# Mutating a helical minibinder against an ArsR-type protein

The target was an HTH arsR-type domain-containing protein from Candidatus Cloacimonas sp. 4484_209, possibly just one domain of it.

Target sequence: MCICVNERKMEEYLDIFKALSDNTRLRTICLLIKAKGELCLCEVADALGKNHYNVSRHFKVLKRAGLVKEHWEGRYVFYSLAEPQKLFQEHILKAVSTIRKKLLKDDYKRLKLRLTLREDGKCVVGMNSREWGKKLSLFINKDKD

Starting design: SDDDWDDDELFYDFLKALFKIIIERIKKQNKKGGNSGENEEDYEALEALDKAMREFIKEREEE

This is the structural model for those sequences.
């Protein structure tokens, strides 16, 4: 009868929920699911419309919760979804993938636009780039015309 | 911070989906007429999820 979640196991569940109870962090996981691969920190920040330091702090929380993994290549840090180690983590990713896409529409549009700045599939455009600013400005003006 | 607890729609969409996934899995296993270790893990997740939701709601009420 006792389906016992010991105190340490309960803390692990609660850490994951706390990590996902933030709008930016949840949006970040959605972007990683959408990308189906690695995203660099700058790409995520640009897609979210948030500054680099804010997003970096959020990734530290997500990494500590075991939800993302980090890969350094040169001066760029890349993030991807961590492989689920438990059935619960599989349920988490499945649940996040069902969030209504209308809530994420602008994030997904900016991500798609941002990834066009890659060269040979590699991130070559860093943070606060003029290239991103020009690309985004042209995209916005095209919609208004 | 531009992150705001007032816009909780994403988190609630996530929670509702997670509850539905776990509950549907439990129902499916019960129709097969088996008690398995897989059901035990799903019940553990429901207990944790319920606790997390209660804590989340309590934090909002204290703001």
């Amino acid at each position: 009868m006792c389906i016992c979640v010991n105190e340490r196991k309960m803390e692990e569940y609660l850490d994951i929920f706390k990590a996902l109870s933030d709008n930016t962090r949840l949006r970040t996981i959605c972007l990683l699911i959408k990308a189906k691969g690695e995203l660099c920190l700058c790409e995520v920040a640009d897609a979210l419309g948030k500054n680099h330091y804010n997003v970096s702090r959020h990734f530290k929380v997500l990494k500590r919760a075991g939800l993302v993994k980090e890969h350094w290549e040169g001066r760029y840090v890349f993030y991807s979804l961590a492989e689920p180690q438990k059935l619960f983590q599989e349920h988490i990713l499945k649940a996040v993938s069902t969030i209504r896409k209308k809530l994420l529409k602008d994030d997904y549009k900016r991500l798609k636009l941002r990834l066009t700045l890659r060269e040979d599939g590699k991130c070559v455009v860093g943070m606060n780039s003029r290239e991103w600013g020009k690309k985004l400005s042209l995209f916005i003006n095209k919609d208004k015309d | 911070s531009d992150d705001d607890w007032d816009d909780d729609e994403l988190f609630y969409d996530f929670l509702k989906a997670l509850f539905k996934i776990i509950i549907e899995r439990i129902k499916k296993q019960n129709k097969k007429g088996g008690n398995s270790g897989e059901n035990e893990e799903d019940y553990e997740a429901l207990e944790a999820l319920d606790k997390a939701m209660r804590e989340f709601i309590k934090e909002r009420e204290e703001e």

The 63-residue binder lay against the target with two helices. On the first, Leu10, Phe11, Phe14 and Leu18 covered a hydrophobic surface including target Phe17, Leu20, Leu26, Ile92 and Ile99, while binder Asp13 formed a salt bridge with target Arg100. The second helix ran past target Met10, Tyr13 and Phe17, with binder Glu44 pairing with target Lys9.

Every structure here, and every gain, loss or lack of change, is a computational estimate rather than a measurement. Each design was built on and compared with the baseline, the best design up to that point.

## 1. D3S, L10F, E40M

These mutations were expected to reduce affinity and were dropped. Binder Phe10 reached target Ile99 and Lys101 but gave up Leu103, and binder Asp13 lost its backbone hydrogen bond to target Arg100. The rigid ring may have disturbed its neighbour. Binder Ser3 and Met40 contributed little contact.

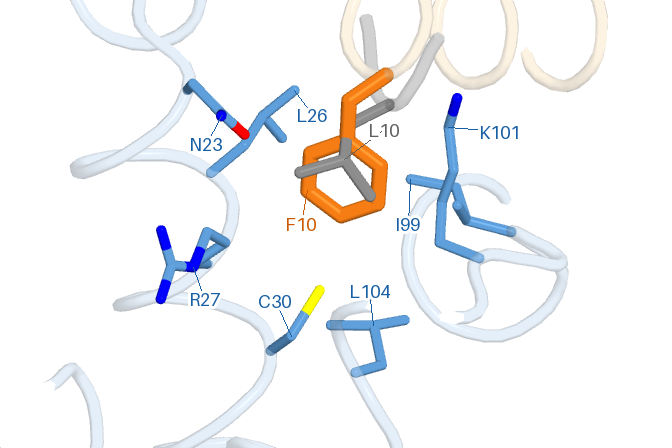
L10F near target Leu26, Arg27 and Ile99, with the old side chain gray, the new one orange and target residues blue. In every panel, a dashed line is a polar contact in that particular model; the text counts only contacts that most of the models share.

## 2. A17G, K51A

This pair was expected to enhance affinity and became the baseline. Binder Ala17 had rested on target Ala95, and binder Lys51 on target Met10 and Leu14. Their smaller replacements only grazed the target, so the contacts did not explain the gain.

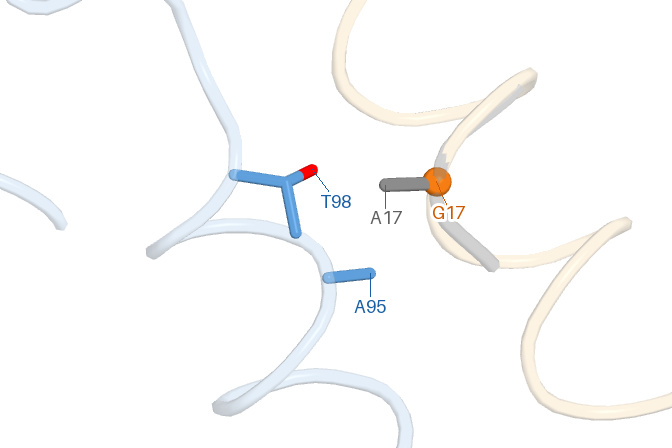
A17G beside target Ala95 and Thr98.

## 3. L10M, R25S, E47I

Enhanced affinity was expected from this set, which was carried forward. Binder Met10 kept the baseline leucine's partners and added target Leu26, perhaps because a flexible chain suited that hydrophobic patch. Binder Ser25 largely withdrew from target Leu87 and His91, and position 47 traded target Met10 for Ile3. Binder Asp7 and Asp42 gained hydrogen bonds to target Asn23 and His91, respectively. No single mutation could be credited.

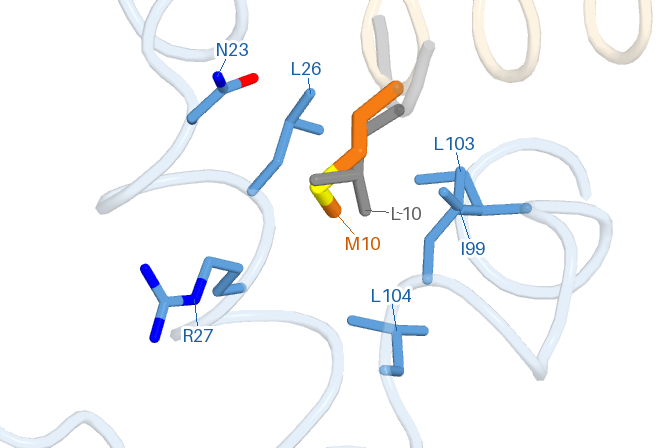
L10M among target Leu26, Arg27, Ile99, Leu103 and Leu104.

## 4. D13W, E44D

The expected effect was reduced affinity, so the baseline stayed. Binder Trp13 packed along target Thr98 to Arg100 but could not keep the salt bridge. The shorter binder Asp44 lost both the salt bridge to target Lys9 and the hydrogen bond to Tyr13. Either lost charge pair could have mattered.

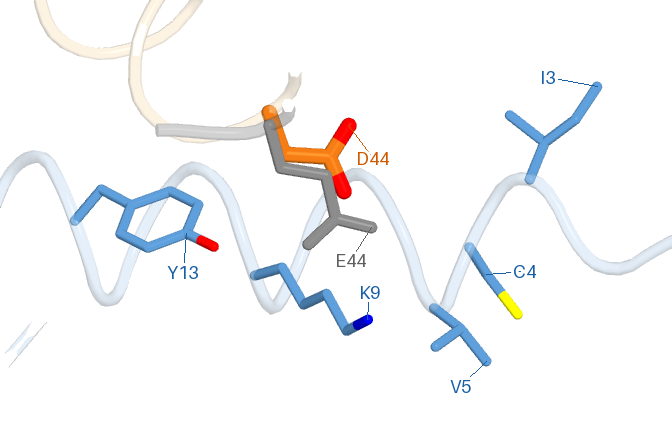
E44D near target Lys9 and Tyr13.

## 5. W5F, L18W

These changes were expected to reduce affinity sharply, and no reliable binding pose emerged. Binder Trp5 had made no steady contact, whereas binder Leu18 had nestled among target Phe17, His91, Ile92 and Ala95. Crowding by tryptophan there seemed the likelier cause.

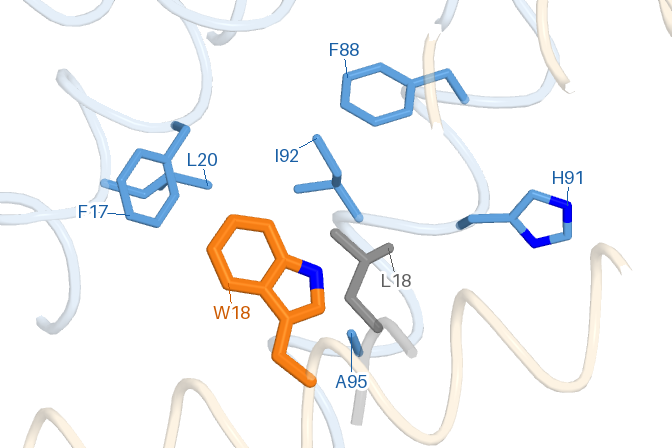
L18W with target Phe17, His91, Ile92 and Ala95.

## 6. F11E, I21A, A48R

A large reduction in affinity was expected, with the binder's placement left uncertain. Binder Phe11 had covered target Leu20, Ser21 and Leu26, binder Ile21 had lain against target His91, Lys94 and Ala95, and binder Ala48 had faced target Met10 and Tyr13. Putting charges on two mostly nonpolar patches while trimming another contact was plausibly too costly.

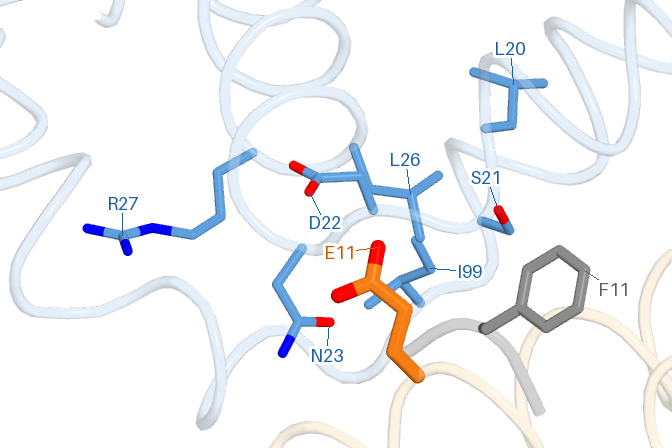
F11E laid onto the baseline pose, near target Leu20, Ser21 and Leu26.

## 7. E38K, I47Q

Affinity was expected to stay about the same, and the baseline was retained. Binder loop position 38 only brushed target Leu87 with either charge, while position 47 switched from target Ile3 to Met10. Both looked like tolerant positions at the rim.

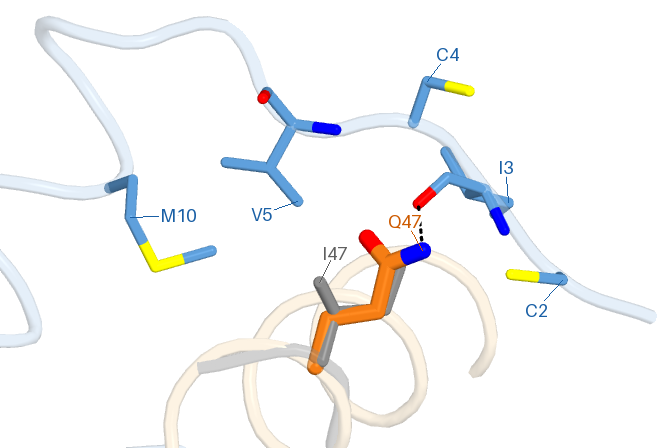
I47Q near target Ile3 and Met10.

## 8. L15R, I22M, A48G

This combination was expected to reduce affinity and was set aside. Binder Arg15 lost the leucine's contact with target Phe17, and binder Gly48 left target Tyr13 and scarcely reached Met10. Binder Met22 added target Tyr13, but the pose shifted, separating binder Phe11 from target Leu20. Thinner hydrophobic packing may have been responsible.

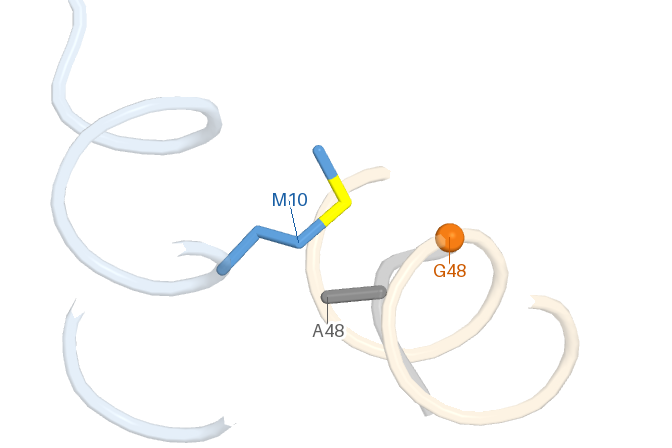
A48G beside target Met10, with the old binder laid onto the new pose.

## 9. L15K, Y43I

Reduced affinity was the expectation for this pair. Binder Lys15, like arginine before it, made no steady contact with target Phe17, suggesting that the ring favored a nonpolar neighbour there. However, binder position 43 also lost its contact with target Ile3, so the blame could not be assigned.

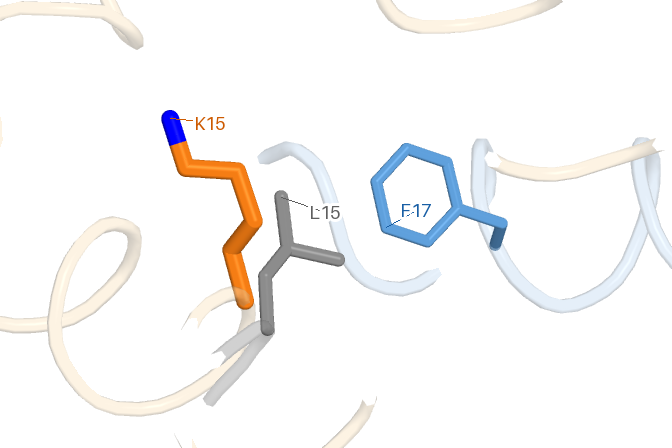
L15K beside target Phe17.

## 10. D7H, D13W, I21Y

Together these were expected to reduce affinity. Binder His7 touched target Asn23 without the earlier hydrogen bond, and binder Tyr21 extended to target Thr98. Binder Trp13 again forfeited the salt bridge to target Arg100, a loss that extra aromatic surface apparently did not repay.

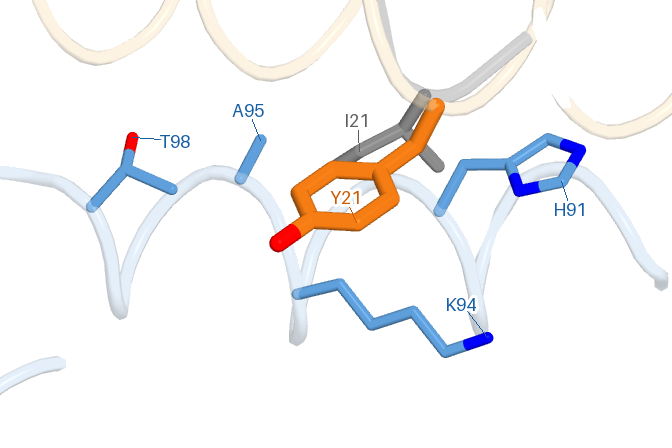
I21Y against target His91, Lys94, Ala95 and Thr98.

## 11. F14Y, E55N

Here affinity was expected to fall steeply, and the complex could not be modelled with confidence. Binder Glu55 had only skimmed target Lys18, but binder Phe14 had been enclosed by target Phe17, Leu20, Ile92, Ala95, Val96 and Ile99. That hydrophobic pocket probably had little room for a hydroxyl.

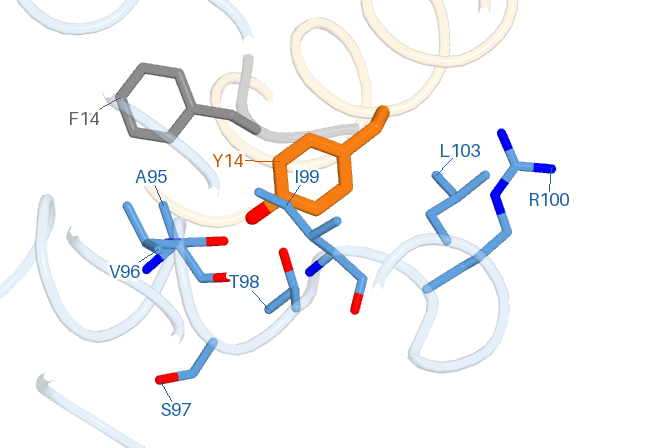
F14Y laid onto the baseline pose, near target Ala95, Val96 and Ile99.

## 12. E40I, E41I, E44Q

Removing these glutamates was expected to reduce affinity. Binder position 40 stayed clear of the target, but Ile41 could not make the glutamate's hydrogen bonds to the backbone of target Leu87 and Phe88. Neutral binder Gln44 lost the salt bridge to target Lys9, again hinting that this lysine favored an acid within reach.

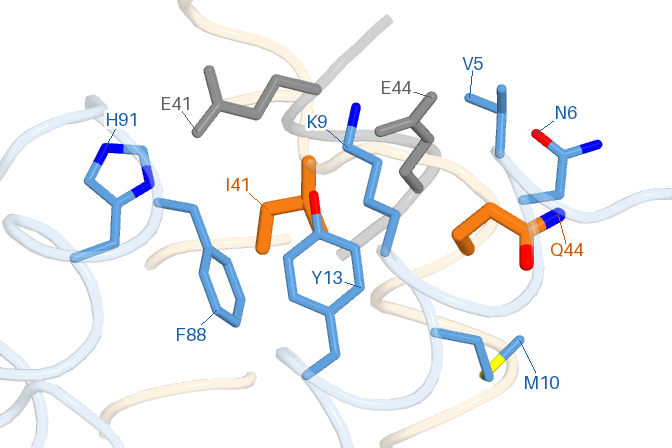
E44Q and E41I near target Lys9, Tyr13, Phe88 and His91.

## 13. F14Y, G17Y, A45V

This set was expected to reduce affinity greatly and gave no trustworthy pose. Tyrosine at binder position 14 was again a suspect. Yet a ring replacing binder Gly17, close to target Ala95 and Thr98, could also have clashed, as could valine replacing binder Ala45 against target Phe88.

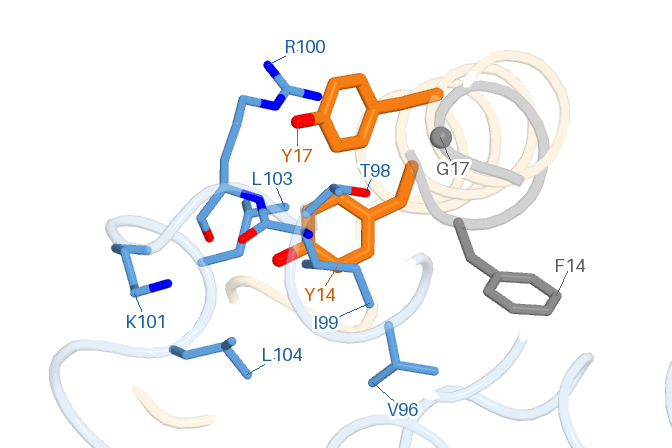
F14Y and G17Y laid onto the baseline pose, near target Val96, Thr98 and Ile99.

## 14. E9A, A52I, E55Y

Little change in affinity was expected, so these were not kept. Binder Ile52 added target Leu14 to its contact with Phe17, while binder Ala9 loosened from target Leu103 and binder Tyr55 found no steady partner. Small gains and losses may have cancelled.

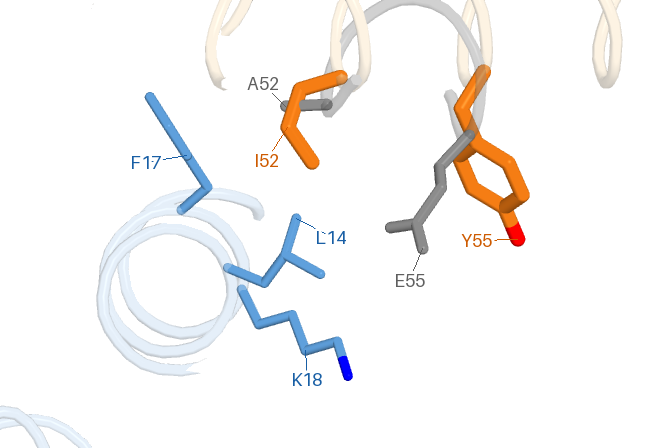
A52I and E55Y near target Leu14, Phe17 and Lys18.

## 15. F14W, E40W, I47E

Greatly reduced affinity was expected from these mutations. Binder Trp14 still occupied the pocket, even adding target Leu26 and a hydrogen bond to the backbone of Ile92. However, binder Phe11 came off target Leu20, and binder Leu18 off target Phe17, as though the larger ring had wedged the helix away. At the rim, binder Trp40 grazed target Lys9 and binder Glu47 met target Met10.

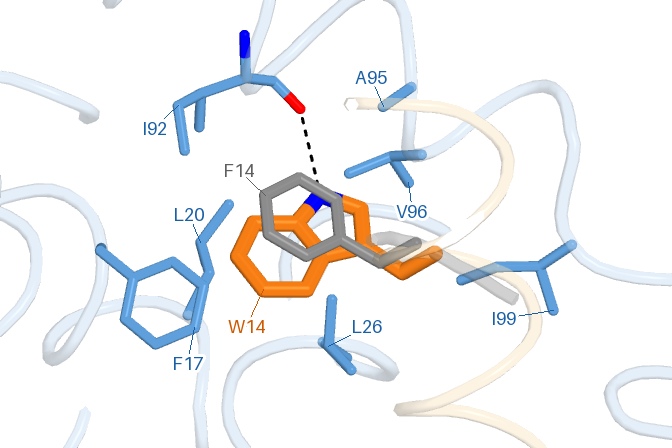
F14W among target Phe17, Leu20, Leu26, Ile92 and Val96.

## 16. E9Q, A52K, E55F

The baseline held, as these changes were expected to reduce affinity. Binder Gln9 exchanged packing on target Leu103 for a hydrogen bond to Arg100, and binder Phe55 made no lasting contact. Binder Lys52 still touched target Phe17, but brought a charge to a hydrophobic surface, a possible penalty.

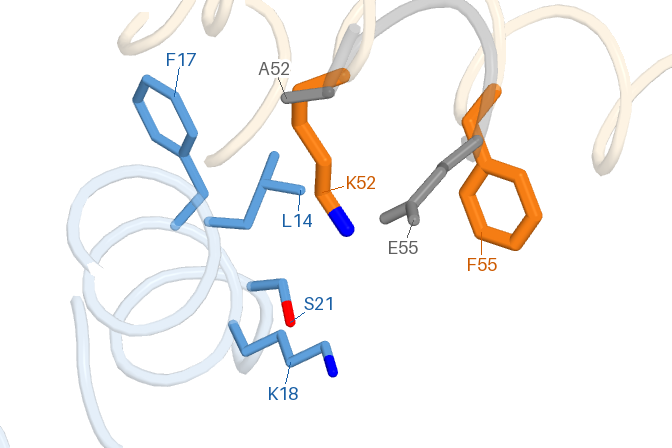
A52K and E55F near target Leu14, Phe17 and Lys18.

## 17. F11L, E40D, A48L

This design was expected to have reduced affinity. Binder Leu11 no longer reached target Leu20, and Asp40 remained out of contact. Binder Leu48 added target Leu14, Phe17 and Phe88, but binder Glu44 lost its hydrogen bond to target Tyr13. The broader packing apparently did not offset those losses.

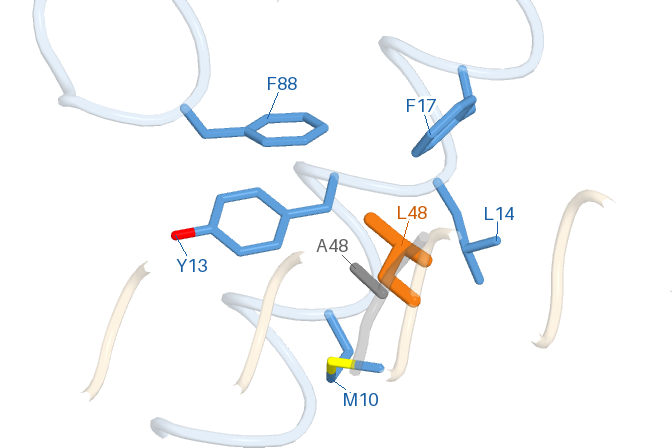
A48L among target Met10, Tyr13, Leu14, Phe17 and Phe88.

## 18. L18V, E40D, A52L

These substitutions were expected to reduce affinity. Binder Val18 fell short of target His91 and Ile92, while binder Leu52 added target Leu14 and Asp40 again touched nothing steadily. Taken with L18W, this suggested that position 18 suited a leucine-sized side chain.

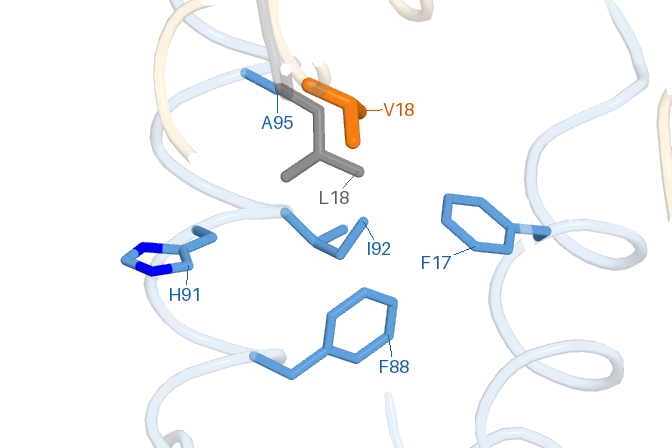
L18V near target Phe17, His91, Ile92 and Ala95.

## 19. N39T, A45D, A48V

This trio was expected to enhance affinity and became the baseline. Binder Asp45 kept the contact with target Phe88 and formed a salt bridge to Lys9. Binder Val48 stayed on target Tyr13, exchanging Met10 for Asn6 and Lys9, while binder Thr39 made no steady contact. Binder Ser25 replaced Asp42 as the hydrogen-bond partner of target His91. The new charge pair may have helped, though it was never tested alone.

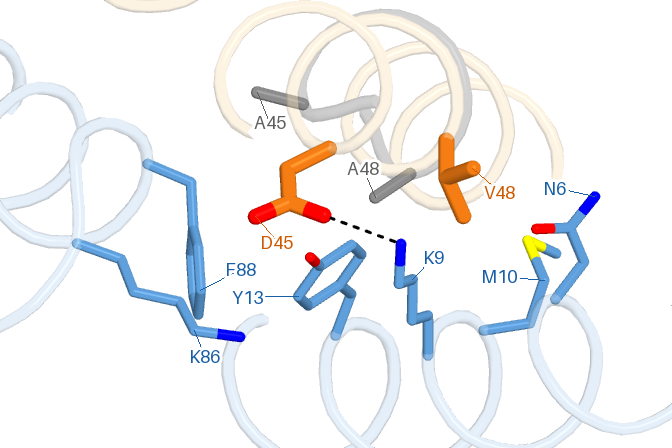
A48V and A45D near target Asn6, Lys9, Tyr13 and Phe88, with the old binder laid onto the new pose.

## The best design and what the target favored

Design 19 was the best overall, carrying L10M, A17G, R25S, N39T, A45D, E47I, A48V and K51A. It had a confidently modelled interface and was expected to have much higher affinity than the start.

Final design: SDDDWDDDEMFYDFLKGLFKIIIESIKKQNKKGGNSGETEEDYEDLIVLDAAMREFIKEREEE

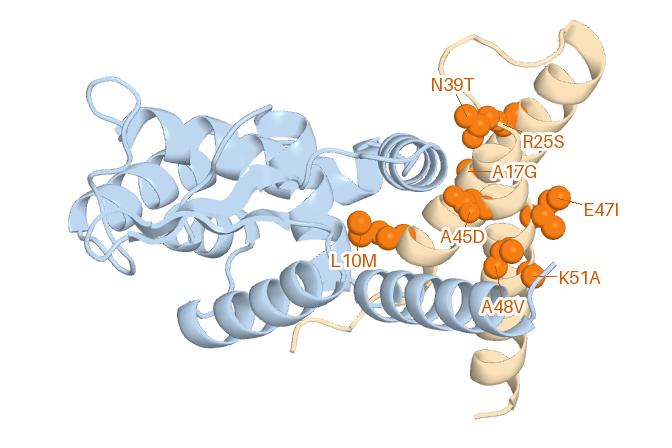
The whole final complex, with the target pale blue, the binder pale orange and side chains that differ from the start as orange spheres.

Because mutations always came in groups, preferences at single positions remained inferences. The predictions favored a closely fitted hydrophobic face on the binder's first helix: Phe14 in the pocket around target Ile92 and Val96, Phe11 over target Leu20, Leu15 and Leu18 against target Phe17, and Met10 by target Leu26 and Leu103. On the second helix, they favored a compact valine at 48 against target Tyr13, with binder Leu49, Ala52, Met53 and Phe56 around target Phe17.

At the edges, they favored acids that reached the target's basic residues: binder Asp13 for target Arg100, and binder Glu44 or, finally, Asp45 for target Lys9. Binder positions 38 and 47 appeared forgiving. The predictions disfavored designs with tyrosine or tryptophan at binder position 14, a larger or smaller residue at 18, charges at 11, 15 or 52, or a salt bridge traded for bulk.